A phenylalanine flanked in sequence by arginine and lysine marked this site on the target, 1-acyl-sn-glycerol-3-phosphate acyltransferase from a Clostridiaceae bacterium. The binder was a 64-residue minibinder that engaged it mainly through its second helix. All structures and binding changes described here were computed predictions, with nothing measured in the lab.

Target sequence: MGRENRTPTGKANVLFRRVARAVAWIYIRLFYRLSFTGLENVPDSGPAILVANHTGGRDILAIHTAIKPWIHWVAKRELFKRKLFRVVLLKLGGIPVDRKKADLTAAREIVSALRNNQIVGVFPQGTRVRPDRIPYVVPRSGAIRFAIKTNSPILPVGISAPFRLGGRVHIAFGKPINLEMPAGNPYDADLLDELAVDVMRKVYALVGYDYRLAVRKGEAPL

Starting binder, the first baseline: MKDANLDEFLDVSPDDIEYGIMALQQFGEDPESEDYAASDRLLARLAASPRAERRALVDAYRAA

Predicted complex (target, then binder):
Amino acid sequence: MGRENRTPTGKANVLFRRVARAVAWIYIRLFYRLSFTGLENVPDSGPAILVANHTGGRDILAIHTAIKPWIHWVAKRELFKRKLFRVVLLKLGGIPVDRKKADLTAAREIVSALRNNQIVGVFPQGTRVRPDRIPYVVPRSGAIRFAIKTNSPILPVGISAPFRLGGRVHIAFGKPINLEMPAGNPYDADLLDELAVDVMRKVYALVGYDYRLAVRKGEAPL
Amino acid sequence: MKDANLDEFLDVSPDDIEYGIMALQQFGEDPESEDYAASDRLLARLAASPRAERRALVDAYRAA
Repeated sequence: MGRENRTPTGKANVLFRRVARAVAWIYIRLFYRLSFTGLENVPDSGPAILVANHTGGRDILAIHTAIKPWIHWVAKRELFKRKLFRVVLLKLGGIPVDRKKADLTAAREIVSALRNNQIVGVFPQGTRVRPDRIPYVVPRSGAIRFAIKTNSPILPVGISAPFRLGGRVHIAFGKPINLEMPAGNPYDADLLDELAVDVMRKVYALVGYDYRLAVRKGEAPL
Repeated sequence: MKDANLDEFLDVSPDDIEYGIMALQQFGEDPESEDYAASDRLLARLAASPRAERRALVDAYRAA
């Protein structure tokens, strides 16, 4: 593989990403029926944390076919250990994370990306979520903490359905959310958890889903 | 999480420990496990403690 890191780095990565977006666009349009709303809500640059519900691996591809700014997604560090994947993922601006520990290096890269006016993509659900499981997956609050720590707005994105061959998928981009901490303890865990749920409610509302958790920390399902 | 490299938090700022907590909270595997919860509590304790006390806290955590 060529050593694009030894050419004008910005230009090489821009071209590589344009080609990757074009390939993704062709692939997605061949197999899926996409529609988009709210593209006017997407800023030209960060800082922003793009927050989406997670239906599958094609979520990332589909989002990138619709918008101009490049989103820096977090991926398992193990994927960066294979030489070929490492080169591709780094050129695509992927941020490696070790999910088995409190990965300080990954957190610093996320904060650095945001402070360099980039957009970081996060799925607060932490996993891919089947439609029948949505009420049972409690969203994680770490993306909220990143947004507050860096004064970055949250860009909510709703994905209407998993990608099935020939199926319809709608992707809606909502208005950016500026999180302002009330007076008092800004890192109250219950408050952060409530904010994460509120953000996910807005995400799912963009595609007409009434988001209601059937479980909460320390509560039985209703 | 007992096998995680907790030594990297012995000599960093409280803000750096907070960054580690934020990454664990968003991306950590098995968020419902007791190992996850114990690691989260340990890191919060490390951030609130003088640096001189951190090794003792980590050693106590590993011994338990």

## Design 1: Ala23Thr + Ser39Leu

The binder's Ala23, on helix 2, only grazed the target's Asp103, Ala107 and Phe146, while Ser39, on helix 3, had no lasting contact. The pair was predicted to boost binding and became the baseline. Thr23 hydrogen-bonded to the target's Asp103 backbone and packed against Ala106, Ala107 and Phe146. Leu39 made no steady contact, so threonine's hydroxyl and methyl were the likelier cause, though neither edit was tested alone.

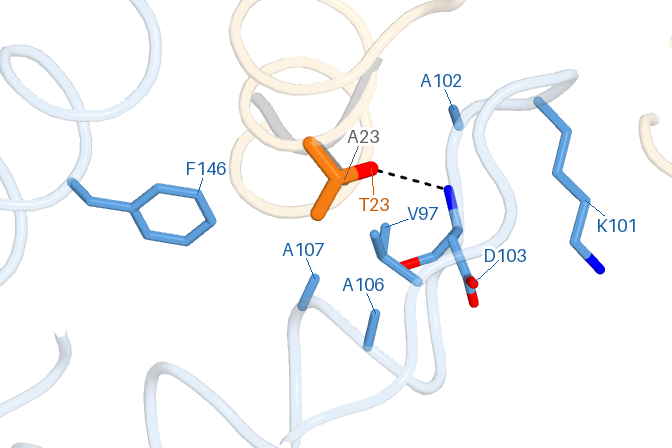
Ala23Thr near the target's Asp103, Ala107 and Phe146, with the old side chain gray, the new one orange and target residues blue. Here and below, any dashes link polar atoms that lie close in one sampled model; the discussion ignores those that don't recur across predictions.

## Design 2: Gly20Arg + Phe27Trp

On helix 2, Gly20 lay lightly against the target's Ala102, Asp103 and Ala107. Phe27 rested on target Val74, Val97 and Val122, its backbone hydrogen-bonded to Arg99. This design ranked far worse. Arg20 bonded to the target's Lys101 and Asp103 backbones, and Trp27 reached Ile110 and Phe146, but Thr23's hydrogen bond and Leu24's packing disappeared. The added bulk may have displaced these neighbors.

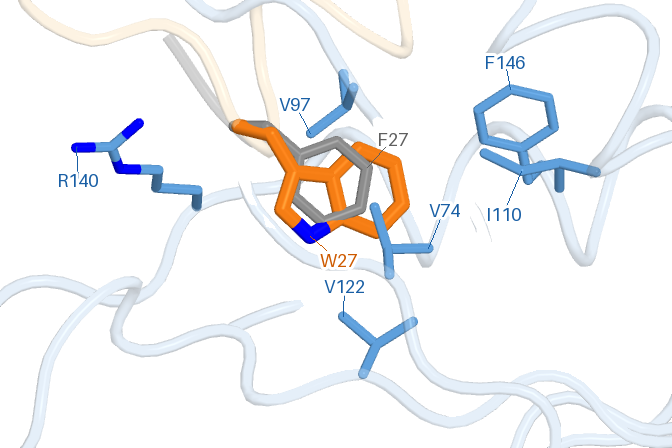
Phe27Trp among the target's Val74, Val97, Ile110, Val122 and Phe146.

## Design 3: Leu24Glu + Gln25Glu

Also on helix 2, Leu24 packed against the target's Lys101 and Ala102, and Gln25 hydrogen-bonded to its Arg145. Predicted binding diminished sharply. Yet Glu24 kept the packing, and both Glu25 and the binder's Glu18 gained salt bridges to Arg145. The contacts did not explain the loss, although stripping water from charged groups can cost more than salt bridges repay.

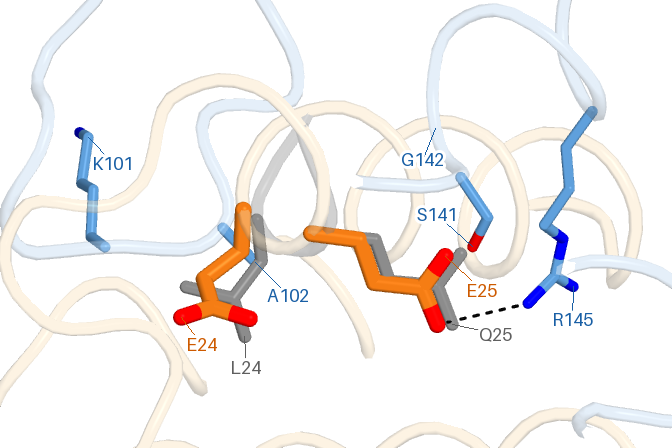
Leu24Glu + Gln25Glu with the target's Lys101, Ala102 and Arg145.

## Design 4: Leu24Asp + Glu32Ser

Leu24, beside the target's Lys101 and Ala102, was edited along with Glu32, a loop residue that brushed target Gly218. The result ranked worse than the baseline. Asp24 retained only Ala102, and Ser32 had no stable partner. A short, charged side chain was probably a poor substitute for leucine's nonpolar surface.

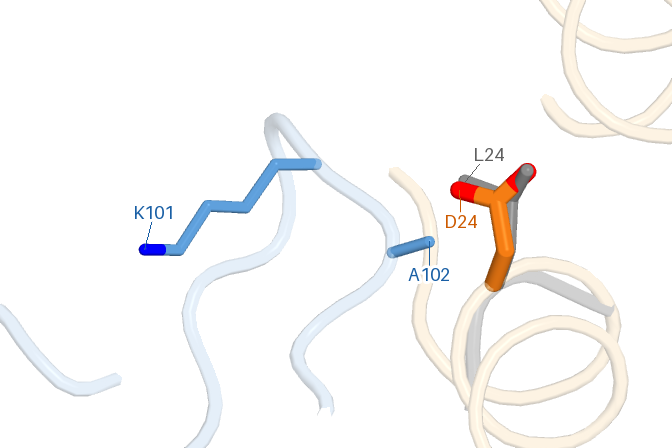
Leu24Asp beside the target's Lys101 and Ala102.

## Design 5: Tyr19Trp + Leu24Ile

Tyr19, on helix 2, lay against the target's Val111, Phe146, Lys149 and Thr150, and Leu24 against its Lys101 and Ala102. Together the edits were predicted to be damaging. Trp19 kept tyrosine's partners, but Ile24 lost Ala102, and the binder's Thr23 came away from Phe146. Either the larger ring or isoleucine's branching could have disturbed the fit.

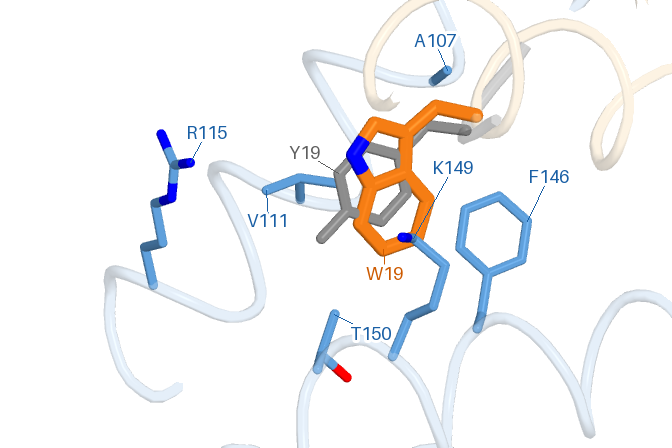
Tyr19Trp with the target's Val111, Phe146, Lys149 and Thr150.

## Design 6: Glu18Ile + Leu43Ile

Glu18, on helix 2, formed a salt bridge with the target's Lys149 and a hydrogen bond with its Tyr187. Leu43, on helix 3, scarcely reached target Ala102. The design ranked worse. Ile18 packed on Tyr187 but could make neither polar interaction, a likely cause since little changed at position 43.

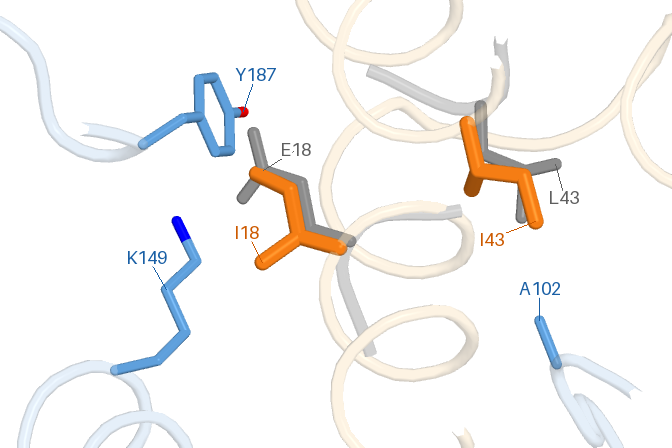
Glu18Ile + Leu43Ile with the target's Ala102, Lys149 and Tyr187.

## Design 7: Leu24Lys + Gln25Glu

These edits again replaced Leu24, against the target's Lys101 and Ala102, and Gln25, bonded to its Arg145. They were predicted to diminish binding. Lys24 preserved the packing, while Glu25 paired with Arg145 and hydrogen-bonded to target Ser141. Design 3 differed only at position 24, so lysine appeared less harmful there than glutamate, for reasons the contacts left unclear.

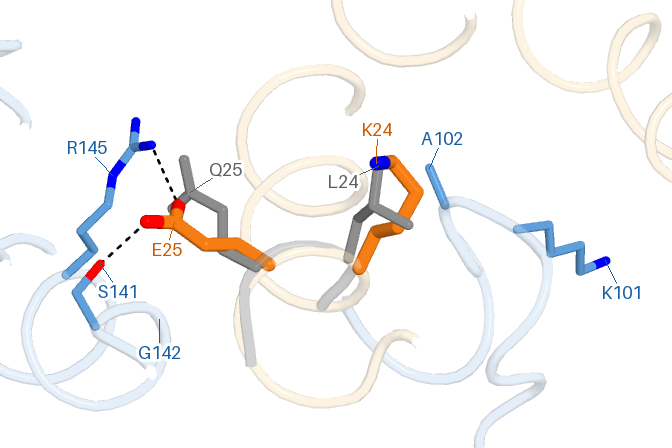
Leu24Lys + Gln25Glu with the target's Lys101, Ala102, Ser141 and Arg145.

## Design 8: Glu18Tyr + Pro31Glu

Glu18 had the target's Lys149 and Tyr187 as polar partners, and Pro31, in the loop after helix 2, leaned on target Arg140. This combination ranked below the baseline. Tyr18 merely packed on Tyr187, while Glu31 gained a salt bridge to Arg140. That gain may not have offset losing the Lys149 pairing or proline's stiffening of the loop.

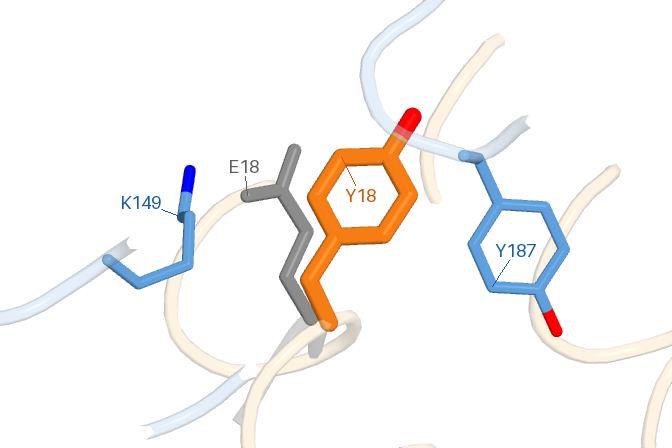
Glu18Tyr near the target's Lys149 and Tyr187.

## Design 9: Phe27Tyr + Glu29Arg

Phe27 sat among the target's valines, and Glu29, in the following loop, held target Arg99 through packing and a backbone hydrogen bond. The edits were predicted to be damaging. Tyr27 lost Val122, and Arg29 kept the backbone bond but brought positive charge near target Lys100. A hydroxyl in a nonpolar pocket and charge repulsion were both plausible penalties.

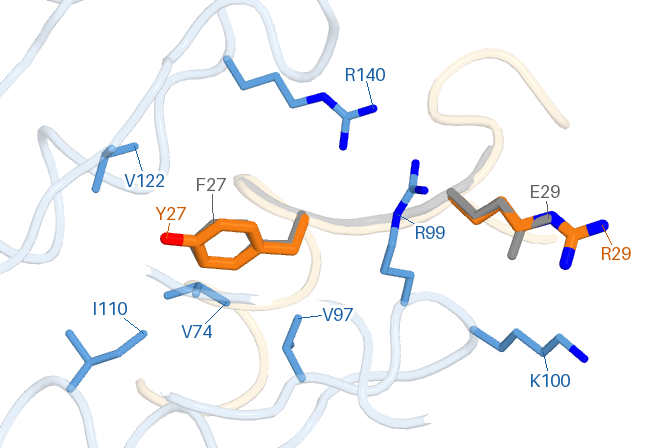
Phe27Tyr + Glu29Arg with the target's Val74, Val97, Arg99, Lys100 and Val122.

## Design 10: Glu18Leu + Leu43Ile

Glu18 bonded to the target's Lys149 and Tyr187, whereas Leu43 only skimmed its Ala102. The new pair ranked worse. Ile43 now packed on Ala102, but Leu18 kept only its packing on Tyr187. Every replacement of Glu18 had broken the Lys149 salt bridge, suggesting that the charge mattered.

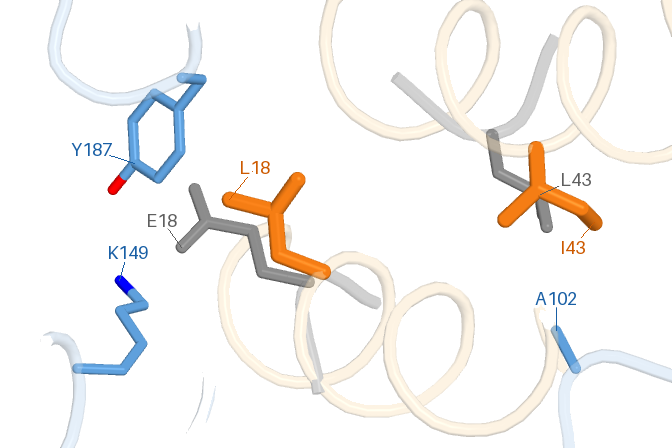
Glu18Leu + Leu43Ile with the target's Ala102, Lys149 and Tyr187.

## Design 11: Asn5Phe + Phe27Leu

Asn5, in the binder's opening loop, made glancing contact with the target's Lys101, while Phe27 occupied the valine pocket. Binding was predicted to diminish. Phe5 gained packing on Lys101 and Ala102, but Leu27 lost both Val122 and the backbone bond to target Arg99. Leucine probably filled the pocket less well than a flat ring.

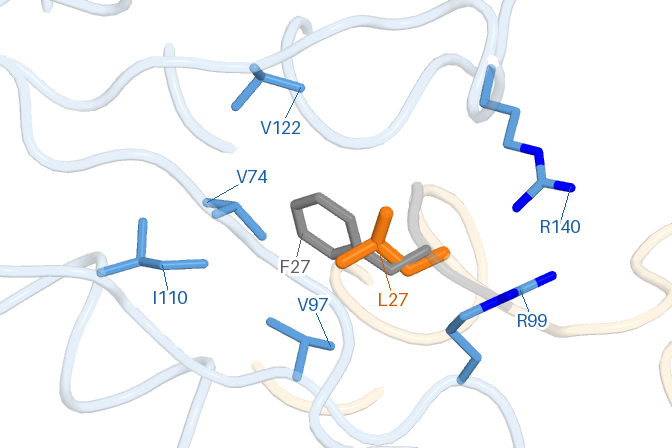
Phe27Leu with the target's Val74, Val97, Arg99 and Val122.

## Design 12: Glu8Met + Phe27Tyr

Glu8, on helix 1, lightly touched the target's Ala102 and Leu104, and Phe27 contacted its Val74, Val97 and Val122. The design ranked worse. Met8 packed on Leu104, but Tyr27 again lost Val122, and the binder's Gln25 lost its bond to Arg145. The repeat with a different companion edit cast further suspicion on tyrosine's hydroxyl.

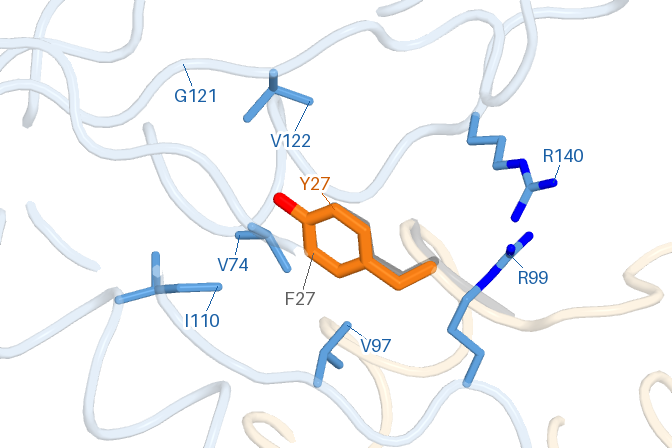
Phe27Tyr with the target's Val74, Val97 and Val122.

## Design 13: Met22Ala + Ala44Arg

Met22, on helix 2, packed against the target's Arg145, Phe146 and Lys149, while Ala44, on helix 3, had no consistent contact. These edits were predicted to be advantageous and joined the baseline. Ala22 traded Lys149 for target Gly142, and the binder's Glu18 regained a salt bridge to Arg145. Arg44 only put like charge near Arg145, so the smaller residue at 22 may have let the helix seat better, though its effect was not isolated.

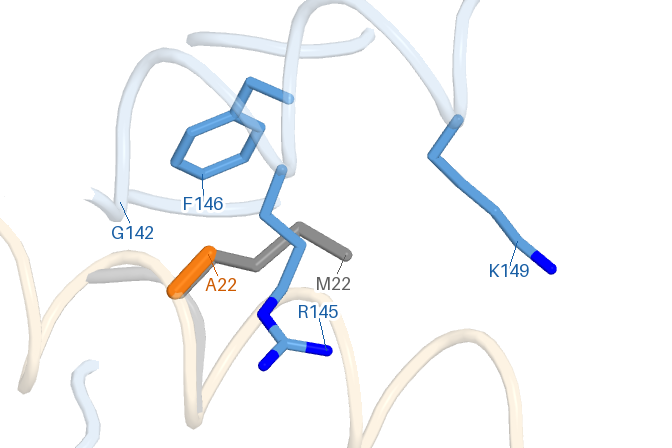
Met22Ala with the target's Gly142, Arg145, Phe146 and Lys149.

## Design 14: Phe9Ala + Phe27Leu

Phe9, on helix 1, covered the target's Ala102 and Leu104. In the new baseline, Phe27 touched target Ile110 as well as the valines. This design ranked far worse. The complex could not be modelled reliably, leaving no contacts to interpret. Shrinking both aromatic residues plausibly removed too much hydrophobic anchoring.

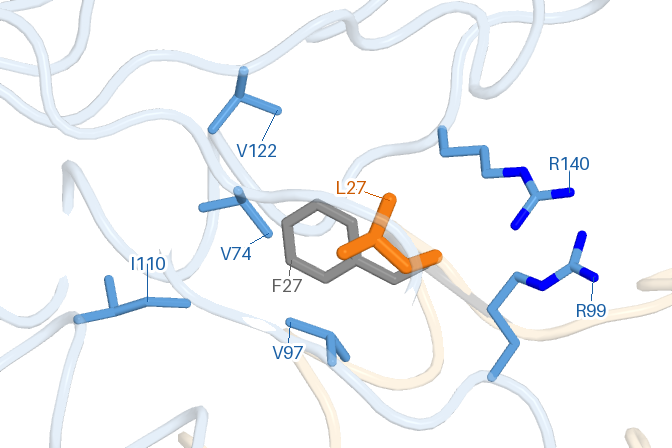
Phe27Leu with the target's Val74, Val97, Ile110 and Val122.

## Design 15: Tyr19Phe + Gly20Ser

Tyr19 packed on the target's Val111, Phe146, Lys149 and Thr150, and Gly20 just reached its Ala102, Asp103 and Ala107. The pair was predicted to boost binding and was kept. Phe19 held the same partners without a hydroxyl, and Ser20 packed on Ala102. Easier burial of the ring, or a steadier helix without glycine, could have explained the gain.

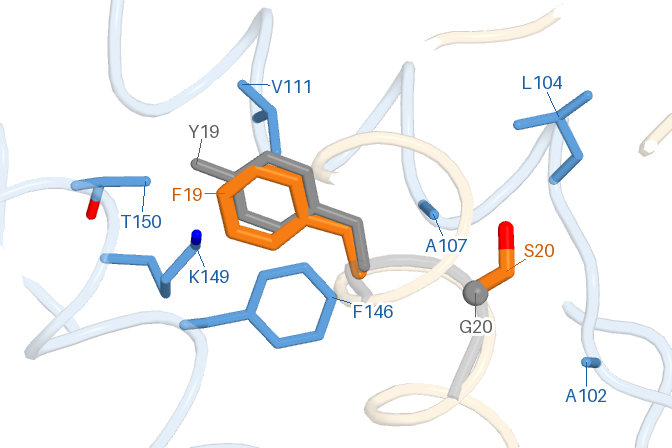
Tyr19Phe + Gly20Ser with the target's Ala102, Val111, Phe146, Lys149 and Thr150.

## The resulting binder

Design 15 was the best overall, carrying Tyr19Phe + Gly20Ser + Met22Ala + Ala23Thr + Ser39Leu + Ala44Arg. It ranked far better than the start, with a confidently predicted interface.

Final sequence: MKDANLDEFLDVSPDDIEFSIATLQQFGEDPESEDYAALDRLLRRLAASPRAERRALVDAYRAA

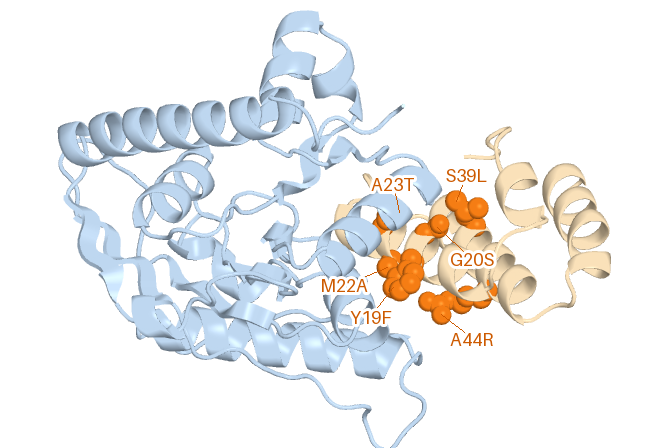
The final complex, with the target pale blue, the binder pale orange and side chains that differ from the start as orange spheres.

## What the target wanted

The predictions favored snug nonpolar packing: binder Phe27 in the target's valine pocket, Phe19 against Val111 and Phe146, and Phe9 and Leu24 around Ala102. Between these anchors they favored small residues, Ser20, Ala22 and Thr23, the last bonding to the target's Asp103 backbone.

Acidic binder residues supplied salt bridges, from Asp15 and Glu18 to target Lys149 and from Asp16 to Arg108. Binder Gln26, never edited, hydrogen-bonded to the target's Gly142 and Ala143 backbones, while the backbone of binder residues 26 to 29 held target Arg99 and Arg140.

The predictions disfavored tryptophan, tyrosine or leucine at binder position 27, uncharged replacements at 18, charge at 24 or 25, and bulk at 19 or 20. Because all edits came in pairs, these preferences remained inferences, and extra contacts alone did not guarantee a better rank.